# Antibody swaps against a Bacteroidales four-helix bundle

The target is a four-helix bundle protein from Bacteroidales, possibly just one domain of it. Its site is mostly helical, mixing nonpolar side chains with polar and charged ones.

Target sequence: MNSEKFATADFVNKLSIALKECNETLYWLNILHDTEYVSKEQYDSMNTDCQELLALLIASIKTTKQNKEIK

Starting antibody Fv: VH: EVQLVESGGGLVKPGGSLKLSCTASGFYFSGSNMSWVRQTPEKRLEWVAFIKYDGSEKYYPDTVKGRFTISRDNAENTLYLQMSSLKSEDTAIYYCARLWLNNPYYWGLGTTLTVSS VL: DIQMTQSPSSLSASLGGRVTITCKASQDIGYYLAWYQHKPGKGPRLLIHYAMLAVPGIPSRFSGSGSGRDYSFSISNLEPEDVATYYCLQNLKGYSFGAGTKLELK

Computed backbone of the complex, before any changes:
């Protein structure tokens, strides 16, 4: 149980890092899309995947923090 | 170099009509969802219309539904807002906005509509 | 229809200080909340999206937090360029802006 609390904190930290990277990826995809460096099909696919990942990361952090409500 | 240039604003009497235009450059307009957002004289921001990149979906708040029509011409990189049955509460600065992740992100400088008798 | 109640309507704060603005949604909007800065003569500038994620390139002194119905936006180390009106926006169902908070420096 105590090791789960520290693992939960580390897990949240790793998810937060991934969330920041996903946010930056979406930002750069927007630039690549706006400059037509990627096709619309490439953009739609990658952008959708990244947005789904972002949503999952946000939900996972929220759920993990709620499960951490030991106090 | 994203540019959104709104035009077509002016003074109109209540019940009148007006069509706003927004010319886009510096981004992939025909792949971008777009919106119109207005700022009232009281400095409130109000969403007015949404259009999907291919024009297949359009959405409006109840305050303008049935009176306003958003449209786009992807060959001319131009967004439009046709407004009819104008009311004094439609007086505002109207902004053209390119959406990113469904949030207005690139905005023009706006064009002013005044509805007054 | 989701109502956003933003407070306060105006703020006056000292250079280098910290301010906090709040928005309350009429229903749970999750993380579908953004914060905008608006200066006269320009279009609004997106600062924060997903309630707490700064748009890349936005100074770190801008931050957002909250979930459910209750959200906060803070500016630390206030600079003269931060004089503006700030708005929250929900985009879960349509779009609803808060009424705005006008920030001035003392």
């Amino acid at each position: 149980m105590n090791s789960e609390k520290f693992a939960t904190a580390d897990f949240v930290n790793k998810l937060s890092i991934a969330l920041k990277e996903c946010n930056e990826t979406l930002y750069w995809l927007n630039i690549l899309h706006d400059t037509e460096y990627v096709s619309k099909e490439q953009y739609d696919s990658m952008n959708t995947d990244c947005q789904e990942l972002l949503a999952l990361l946000i939900a996972s952090i929220k759920t993990t923090k709620q499960n951490k409500e030991i106090k | 170099e994203v540019q959104l240039v709104e035009s077509g604003g002016g003074l109109v009497k209540p019940g009148g009509s007006l069509k706003l235009s927004c010319t886009a450059s510096g981004f992939y307009f025909s792949g971008s969802n777009m919106s119109w957002v207005r700022q009232t004289p009281e400095k409130r921001l109000e969403w007015v219309a949404f259009i999907k990149y291919d024009g297949s979906e359009k959405y409006y708040p109840d305050t303008v539904k049935g009176r306003f029509t958003i449209s786009r011409d992807n060959a001319e990189n131009t967004l439009y807002l046709q407004m009819s049955s104008l009311k004094s509460e439609d007086t505002a600065i109207y902004y053209c906005a390119r959406l990113w992740l469904n949030n207005p992100y690139y905005w023009g400088l706006g064009t002013t509509l005044t509805v007054s008798s | 229809d989701i109502q956003m109640t933003q407070s306060p309507s105006s703020l006056s704060a000292s250079l280098g200080g910290r301010v906090t603005i709040t928005c309350k949604a009429s229903q749970d909007i999750g993380y579908y909340l953004a914060w905008y800065q608006h200066k006269p003569g320009k279009g609004p500038r997106l600062l924060i999206h997903y309630a707490m994620l700064a748009v890349p390139g936005i100074p770190s002194r801008f931050s957002g937090s909250g979930s459910g119905r209750d959200y906060s936006f803070s500016i630390s180390n206030l600079e003269p360029e931060d004089v503006a009106t700030y708005y929250c926006l929900q985009n879960l169902k349509g779009y609803s802006f808060g009424a705005g908070t006008k920030l001035e420096l003392k």

Numbering runs sequentially along each chain. Antibody residues are marked heavy-chain or light-chain, and all others belong to the target.

At the start, the heavy chain covers target Leu26, Tyr27, Asn30, His33, Asp34, Glu36, Lys40 and Gln51. The light chain shares Tyr27 and reaches Leu19, Asn23, Glu24, Leu54, Ala55 and Ile58.

All structures and outcomes here are computed, with none measured in a laboratory. Each variant is built on and compared with the working design, the best so far.

## Variant 1

Suppose someone swaps in heavy-chain S32N + light-chain P56Y. Would that be a predicted upgrade for binding?

Prediction: Yes, an upgrade, and both swaps are kept.

In CDR-H1, heavy-chain Ser32 only grazes target Asp34, while the longer asparagine hydrogen-bonds to it. In CDR-L2, light-chain Pro56 rests against target Glu24 and Tyr27. Tyrosine keeps those contacts, extends to Trp28 and hydrogen-bonds to Glu24. A large ring plausibly suits this aromatic patch, but either swap could supply the gain.

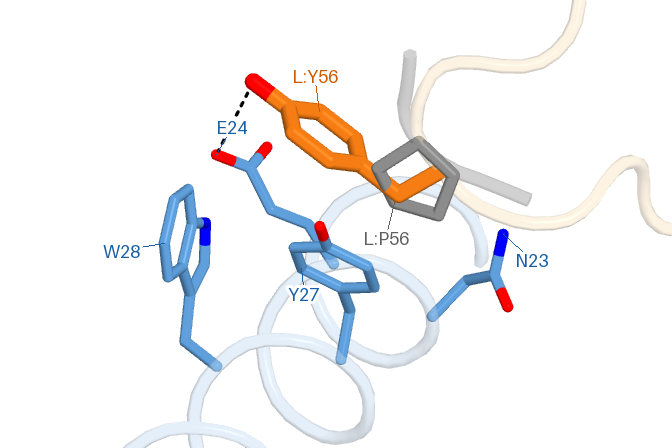
Light-chain P56Y beside target Asn23, Glu24, Tyr27 and Trp28, with the old side chain gray, the new one orange and target residues blue. Here and below, any dashes link polar atoms that lie close in one sampled model; the description keeps to bonds found in a majority of the models.

## Variant 2

Does light-chain K93S give better predicted affinity than the working design has?

Prediction: Yes, better affinity, so the swap stays.

Neither lysine nor serine at this CDR-L3 position makes steady contact with the target. The swap removes a long, positively charged side chain, but the contacts do not explain the gain.

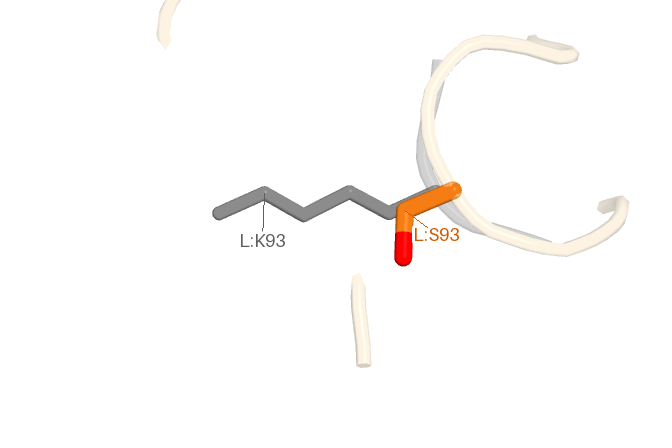
Light-chain K93S, with no target residue close enough to draw.

## Variant 3

What is your best estimate: does heavy-chain L101I strengthen, weaken or preserve binding?

Prediction: It weakens binding greatly, by this estimate, and is set aside.

Leucine and isoleucine at this CDR-H3 position both lie against target Leu26 and Gln51. Isoleucine branches closer to the backbone, which could make its fit sensitive to the surrounding residues. The unchanged partners offer no explanation themselves.

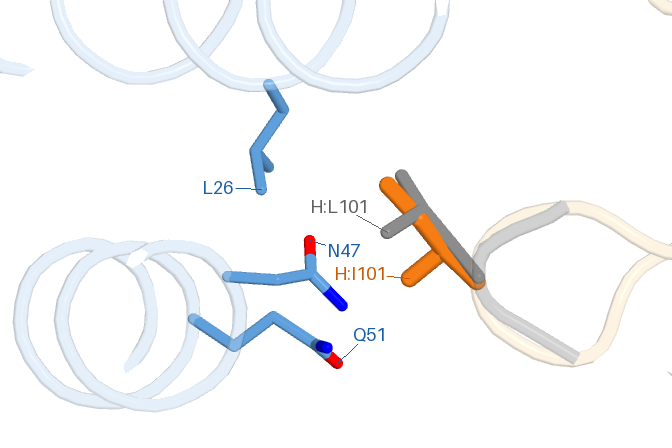
Heavy-chain L101I beside target Leu26, Asn47 and Gln51.

## Variant 4

Is modelled binding better after heavy-chain G31L + light-chain Y50K + L53N + Y56I, or not?

Prediction: It is far worse, and the swaps are dropped.

The variant has no reliable placement on the target, so only the old contacts can be read. In CDR-L2, light-chain Tyr50 covers target Leu54 and Ile58 and hydrogen-bonds to Gln51. Light-chain Leu53 meets Leu19, Asn23 and Leu54. Charged or polar replacements probably suit this largely nonpolar surface poorly. Light-chain position 56 also loses its ring, while heavy-chain position 31 gains bulk near target His33 and Lys40. No single swap can be blamed.

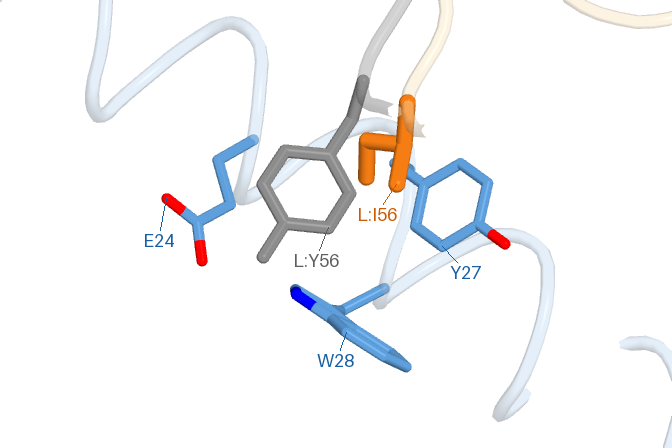
Light-chain Y56I beside target Glu24, Tyr27 and Trp28, with the variant laid onto the earlier design's pose.

## Variant 5

Suppose heavy-chain Y28P + Y106W goes in. Would the prediction show an upgrade for binding?

Prediction: No, a large downgrade, so neither swap stays.

In CDR-H1, heavy-chain Tyr28 touches target His33, Asp34 and Glu36, and its backbone hydrogen-bonds to that of Asp34. Proline, which has no backbone NH, loses that bond and the Glu36 contact. Neighboring heavy-chain Phe27 also leaves Asp34. In CDR-H3, heavy-chain Trp106 settles against target Asn30, which tyrosine only skims. The disrupted CDR-H1 contacts are a likely, though unisolated, cause.

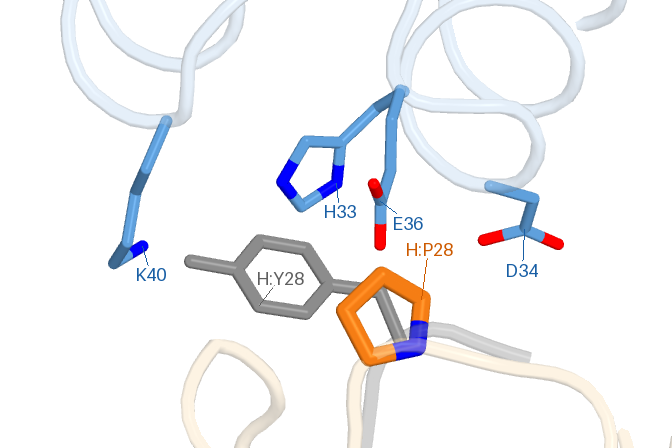
Heavy-chain Y28P beside target His33, Asp34, Glu36 and Lys40.

## Variant 6

Does heavy-chain R98K + light-chain M52I improve on the working design's computed affinity?

Prediction: Yes, affinity improves, and both swaps carry forward.

In CDR-H3, heavy-chain Lys98 keeps arginine's hydrogen bond to target Asn30 and salt bridge with Asp34. In CDR-L2, light-chain Ile52 gives up methionine's contact with Leu19, and light-chain Tyr31 also leaves Ala55.

Meanwhile, heavy-chain Tyr106 now rests against Asp34 and hydrogen-bonds to it, and the heavy-chain Gly31 backbone bonds to Lys40. The slimmer lysine may let these neighbors settle closer, although the two swaps are not tested separately.

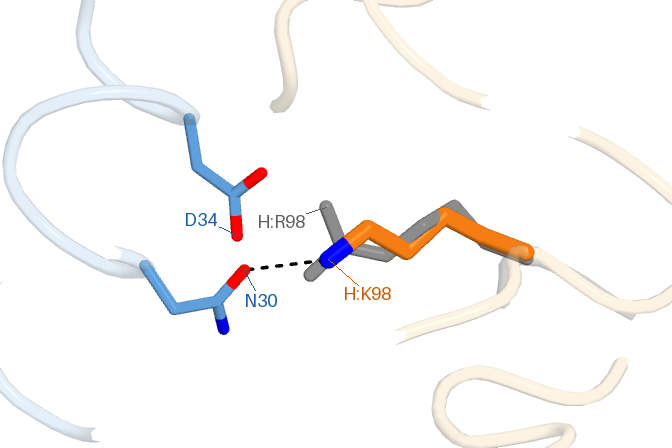
Heavy-chain R98K beside target Asn30 and Asp34.

## Variant 7

By your best estimate, does heavy-chain N32S + Y53D + Y105E + light-chain Y56P strengthen, weaken or preserve binding?

Prediction: It is estimated to weaken binding, and the working design stands.

In CDR-H2, heavy-chain Asp53 replaces tyrosine's packing against target Lys40 with a salt bridge. In CDR-H3, heavy-chain Glu105 gains a hydrogen bond to Asn30 but brings negative charge close to Asp34, where repulsion is likely. Heavy-chain Gly31, Lys98 and Tyr106 lose hydrogen bonds, and light-chain Pro56 misses Trp28. Heavy-chain position 32 only brushes the target with either residue. The new salt bridge apparently cannot offset the rest.

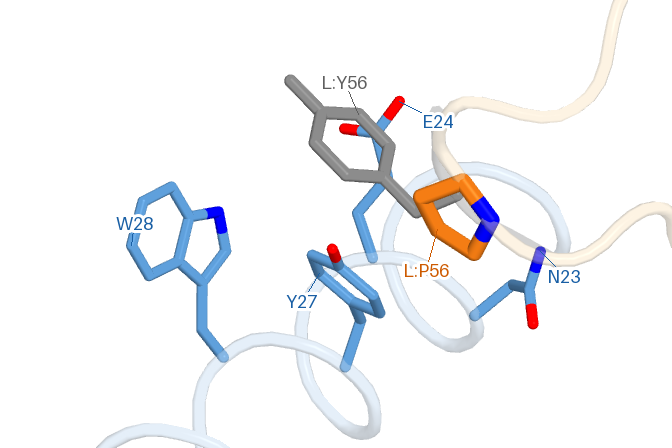
Light-chain Y56P beside target Asn23, Glu24, Tyr27 and Trp28.

## Variant 8

Is predicted binding better after heavy-chain K98R + light-chain Y56P, or not?

Prediction: It is much worse, and both reversions are discarded.

Heavy-chain Arg98 still bonds to target Asn30 and Asp34, but the links from heavy-chain Tyr106 to Asp34 and from heavy-chain Gly31 to Lys40 vanish. This fits the idea that lysine accommodates its neighbors better. Light-chain Pro56 again misses Trp28, so the blame may be shared. Restored contacts from light-chain Tyr31 to Ala55 and light-chain Val55 to Tyr27 do not compensate.

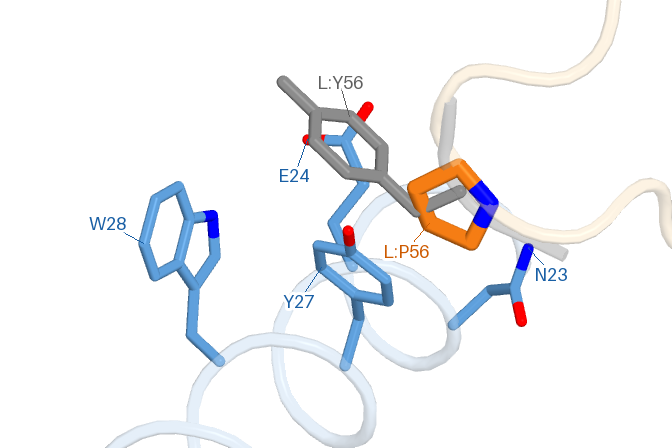
Light-chain Y56P with target Asn23, Glu24, Tyr27 and Trp28.

## Variant 9

Suppose someone introduces heavy-chain Y53M + light-chain Y31E. Would that be a modelled upgrade for binding?

Prediction: No, a downgrade, and the pair is left behind.

Heavy-chain Tyr53 lies against target Lys40, which methionine hardly reaches. In CDR-L1, light-chain Tyr31 covers target Ile58, while glutamate finds no steady partner. The heavy-chain Gly31 hydrogen bond moves from Lys40 to His33, and heavy-chain Asn32 bonds to Asp34. Losing the rings' broad contact surfaces probably outweighs that rearrangement.

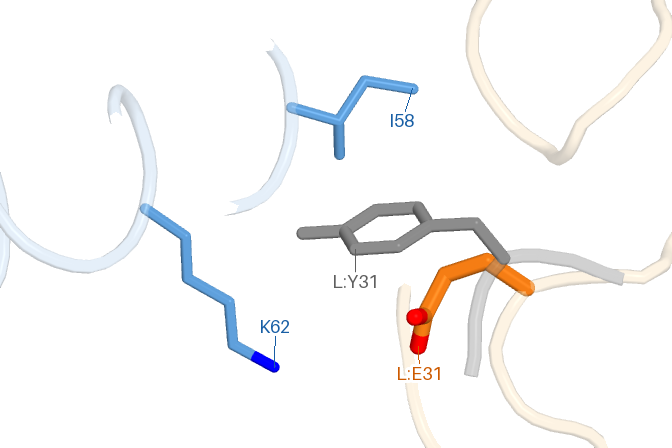
Light-chain Y31E near target Ile58 and Lys62.

## Variant 10

Does heavy-chain W100F + light-chain Y56P give better expected affinity than the working design?

Prediction: No, far poorer affinity, so neither swap is adopted.

In CDR-H3, heavy-chain Trp100 spans target Leu26, Tyr27 and Asn30, and light-chain Tyr56 meets Tyr27 too. Shrinking both side chains may leave this central patch poorly covered. That remains an inference, since the variant's position on the target is too uncertain to show new contacts.

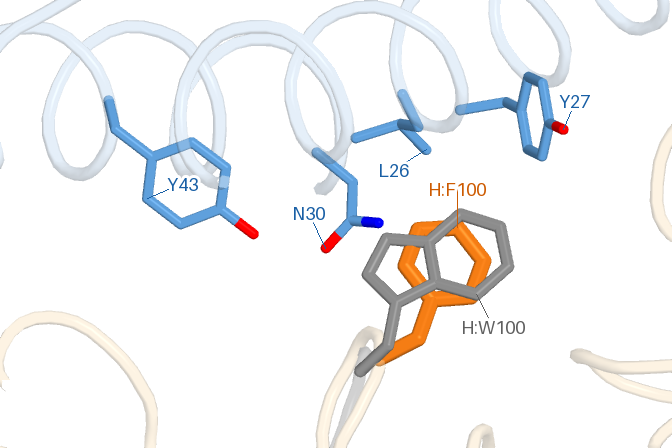
Heavy-chain W100F with target Leu26, Tyr27, Asn30 and Tyr43.

## Variant 11

Would you estimate that heavy-chain N33D + L101I + light-chain Y32N + A54S strengthens, weakens or preserves binding?

Prediction: It strengthens binding, by this estimate, and all four swaps are kept.

Heavy-chain position 33 in CDR-H1 and light-chain position 32 in CDR-L1 have no steady target contact before or after. In CDR-L2, light-chain Ser54 keeps alanine's backbone hydrogen bond to target Asn23. Heavy-chain Ile101 meets Leu26 and Gln51, just as leucine does.

The contacts leave the gain unexplained. Heavy-chain L101I fares badly alone in variant 3, so either its effect depends on its surroundings or the other swaps outweigh it.

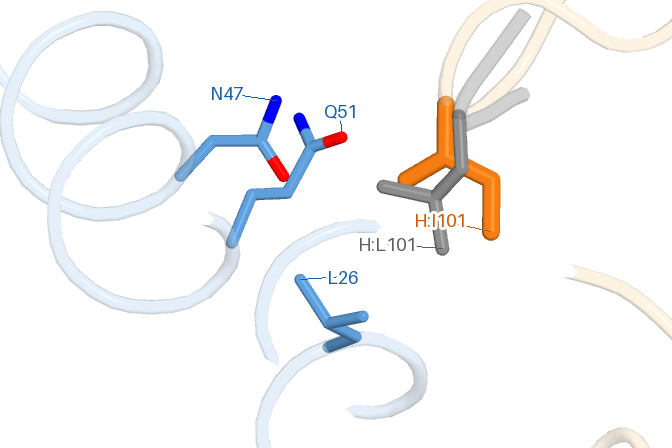
Heavy-chain L101I with target Leu26, Asn47 and Gln51.

## Variant 12

Is computed binding better after heavy-chain G31A + Y105H + light-chain L53F + Y56F, or not?

Prediction: It is far worse, leaving the working design unchanged.

No dependable bound arrangement emerges. Phenylalanine may be too bulky where light-chain Leu53 fits among target Leu19, Asn23 and Leu54. Alanine may disturb the heavy-chain Gly31 backbone bond to Lys40. Light-chain position 56 loses its hydroxyl near Glu24, and heavy-chain Tyr105, only lightly touching Tyr27 and Asn30, gives way to a smaller ring. These effects cannot be separated.

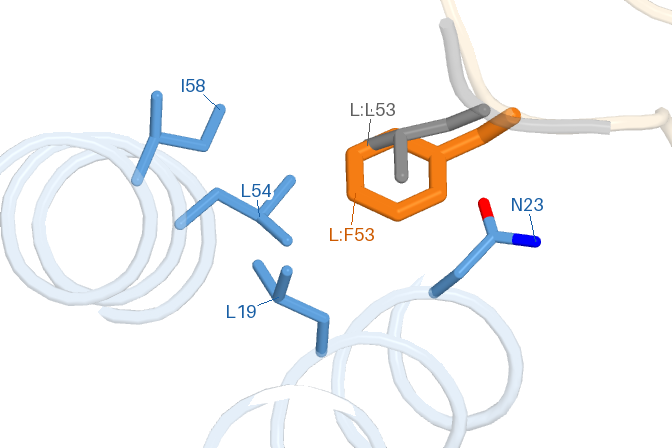
Light-chain L53F with target Leu19, Asn23, Leu54 and Ile58.

## Variant 13

Suppose light-chain L53G is swapped in. Would that be a predicted upgrade for binding?

Prediction: No, a steep downgrade, so leucine stays.

Without a side chain, light-chain Gly53 loses target Leu19 and Leu54 and scarcely meets Asn23. Heavy-chain Tyr106 also stops packing against Asp34. New contacts from heavy-chain Asn32 to Asp34 and light-chain Ser67 to Lys62 do not make up the loss. This lone swap suggests that filling the space between the target's leucines matters, though glycine may also loosen the loop.

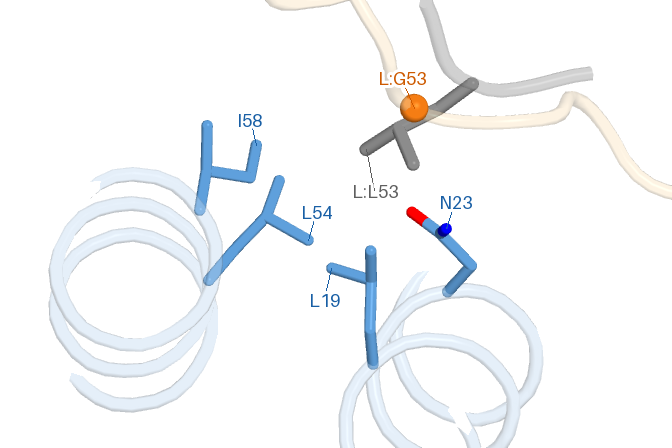
Light-chain L53G beside target Leu19, Asn23, Leu54 and Ile58.

## Variant 14

Does light-chain L53V + Y56P raise modelled affinity above the working design's?

Prediction: No, affinity is much poorer, and both swaps are dropped.

Light-chain Val53 keeps target Leu19 and Asn23 but trades Leu54 for Ile58. Light-chain Pro56 gains Asn23 and loses Trp28. Heavy-chain Tyr106 no longer packs against Asp34, although heavy-chain Asn32 bonds to it and light-chain Ser67 bonds to Lys62. Valine may be too short for leucine's role, but the proline clouds that reading.

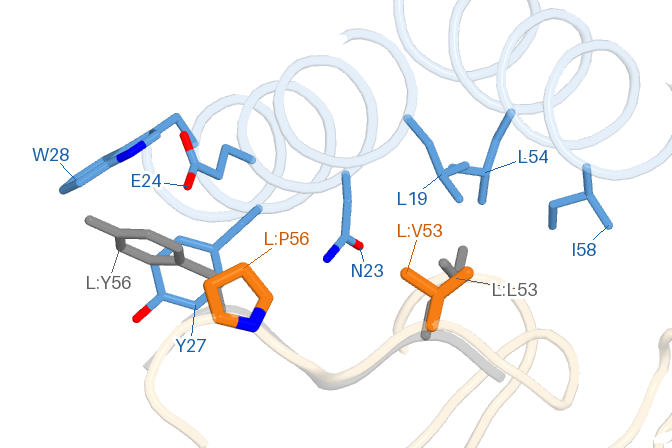
Light-chain L53V + Y56P beside target Leu19, Asn23, Glu24, Tyr27, Trp28, Leu54 and Ile58.

## Variant 15

On the present working design, would you estimate that heavy-chain W100F + light-chain Y56P strengthens, weakens or preserves binding?

Prediction: It is estimated to weaken binding greatly, and is not kept.

This time the pair yields readable contacts. Heavy-chain Phe100 meets target Leu26, Tyr27 and Asn30, as tryptophan does, but offers less surface. Light-chain Pro56 loses Trp28, light-chain Ile52 leaves Ile58, and heavy-chain Tyr106 releases Asp34 while heavy-chain Asn32 bonds to it. Smaller side chains plausibly loosen the fit, though the phenylalanine's own share is unknown.

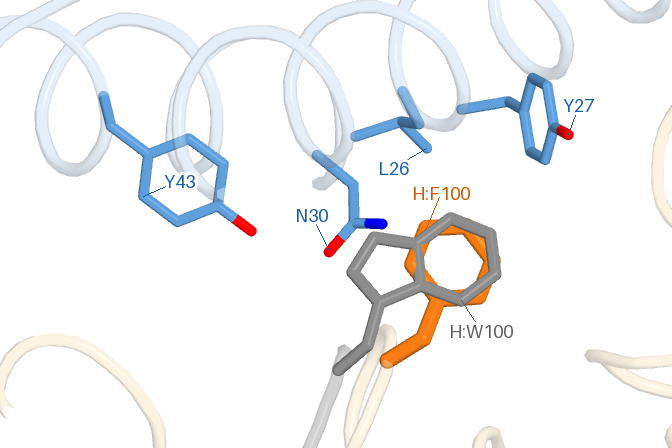
Heavy-chain W100F beside target Leu26, Tyr27, Asn30 and Tyr43.

## The resulting design

Variant 11 is the best overall, with a confidently modelled interface and far better predicted binding than the start. It carries heavy-chain S32N + N33D + R98K + L101I and light-chain Y32N + M52I + A54S + P56Y + K93S.

Final sequence: VH: EVQLVESGGGLVKPGGSLKLSCTASGFYFSGNDMSWVRQTPEKRLEWVAFIKYDGSEKYYPDTVKGRFTISRDNAENTLYLQMSSLKSEDTAIYYCAKLWINNPYYWGLGTTLTVSS VL: DIQMTQSPSSLSASLGGRVTITCKASQDIGYNLAWYQHKPGKGPRLLIHYAILSVYGIPSRFSGSGSGRDYSFSISNLEPEDVATYYCLQNLSGYSFGAGTKLELK

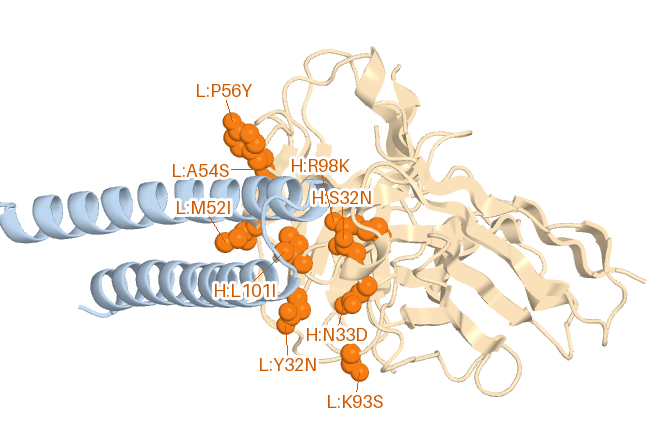
The whole final complex, with the target pale blue, the binder pale orange and side chains that differ from the start as orange spheres.

## What this target wants

The predictions favor leucine at light-chain position 53, between target Leu19 and Leu54, where a single swap gives direct evidence. Combined swaps point to large aromatics around target Tyr27: heavy-chain Trp100 and light-chain Tyr56, which also reaches Trp28. The favored design keeps light-chain Tyr31 and Tyr50 on Ile58, heavy-chain Tyr53 on Lys40, and an aliphatic side chain at heavy-chain position 101 against Leu26 and Gln51.

Around target Asn30 and Asp34, the predictions favor a positive charge and hydrogen-bond donors, supplied by heavy-chain Lys98 and Tyr106. Backbone bonds run from heavy-chain Tyr28 to Asp34, heavy-chain Gly31 to Lys40 and light-chain Ser54 to Asn23, which light-chain His49 also engages. Away from the interface, serine is favored over lysine at light-chain position 93.

The predictions disfavor glycine at light-chain position 53. With less certainty, because the swaps come in groups, they also argue against other replacements there, proline at heavy-chain position 28 or light-chain position 56, side chains at heavy-chain position 31, negative charge beside target Asp34, and shrinking or charging the aromatics that cover the site.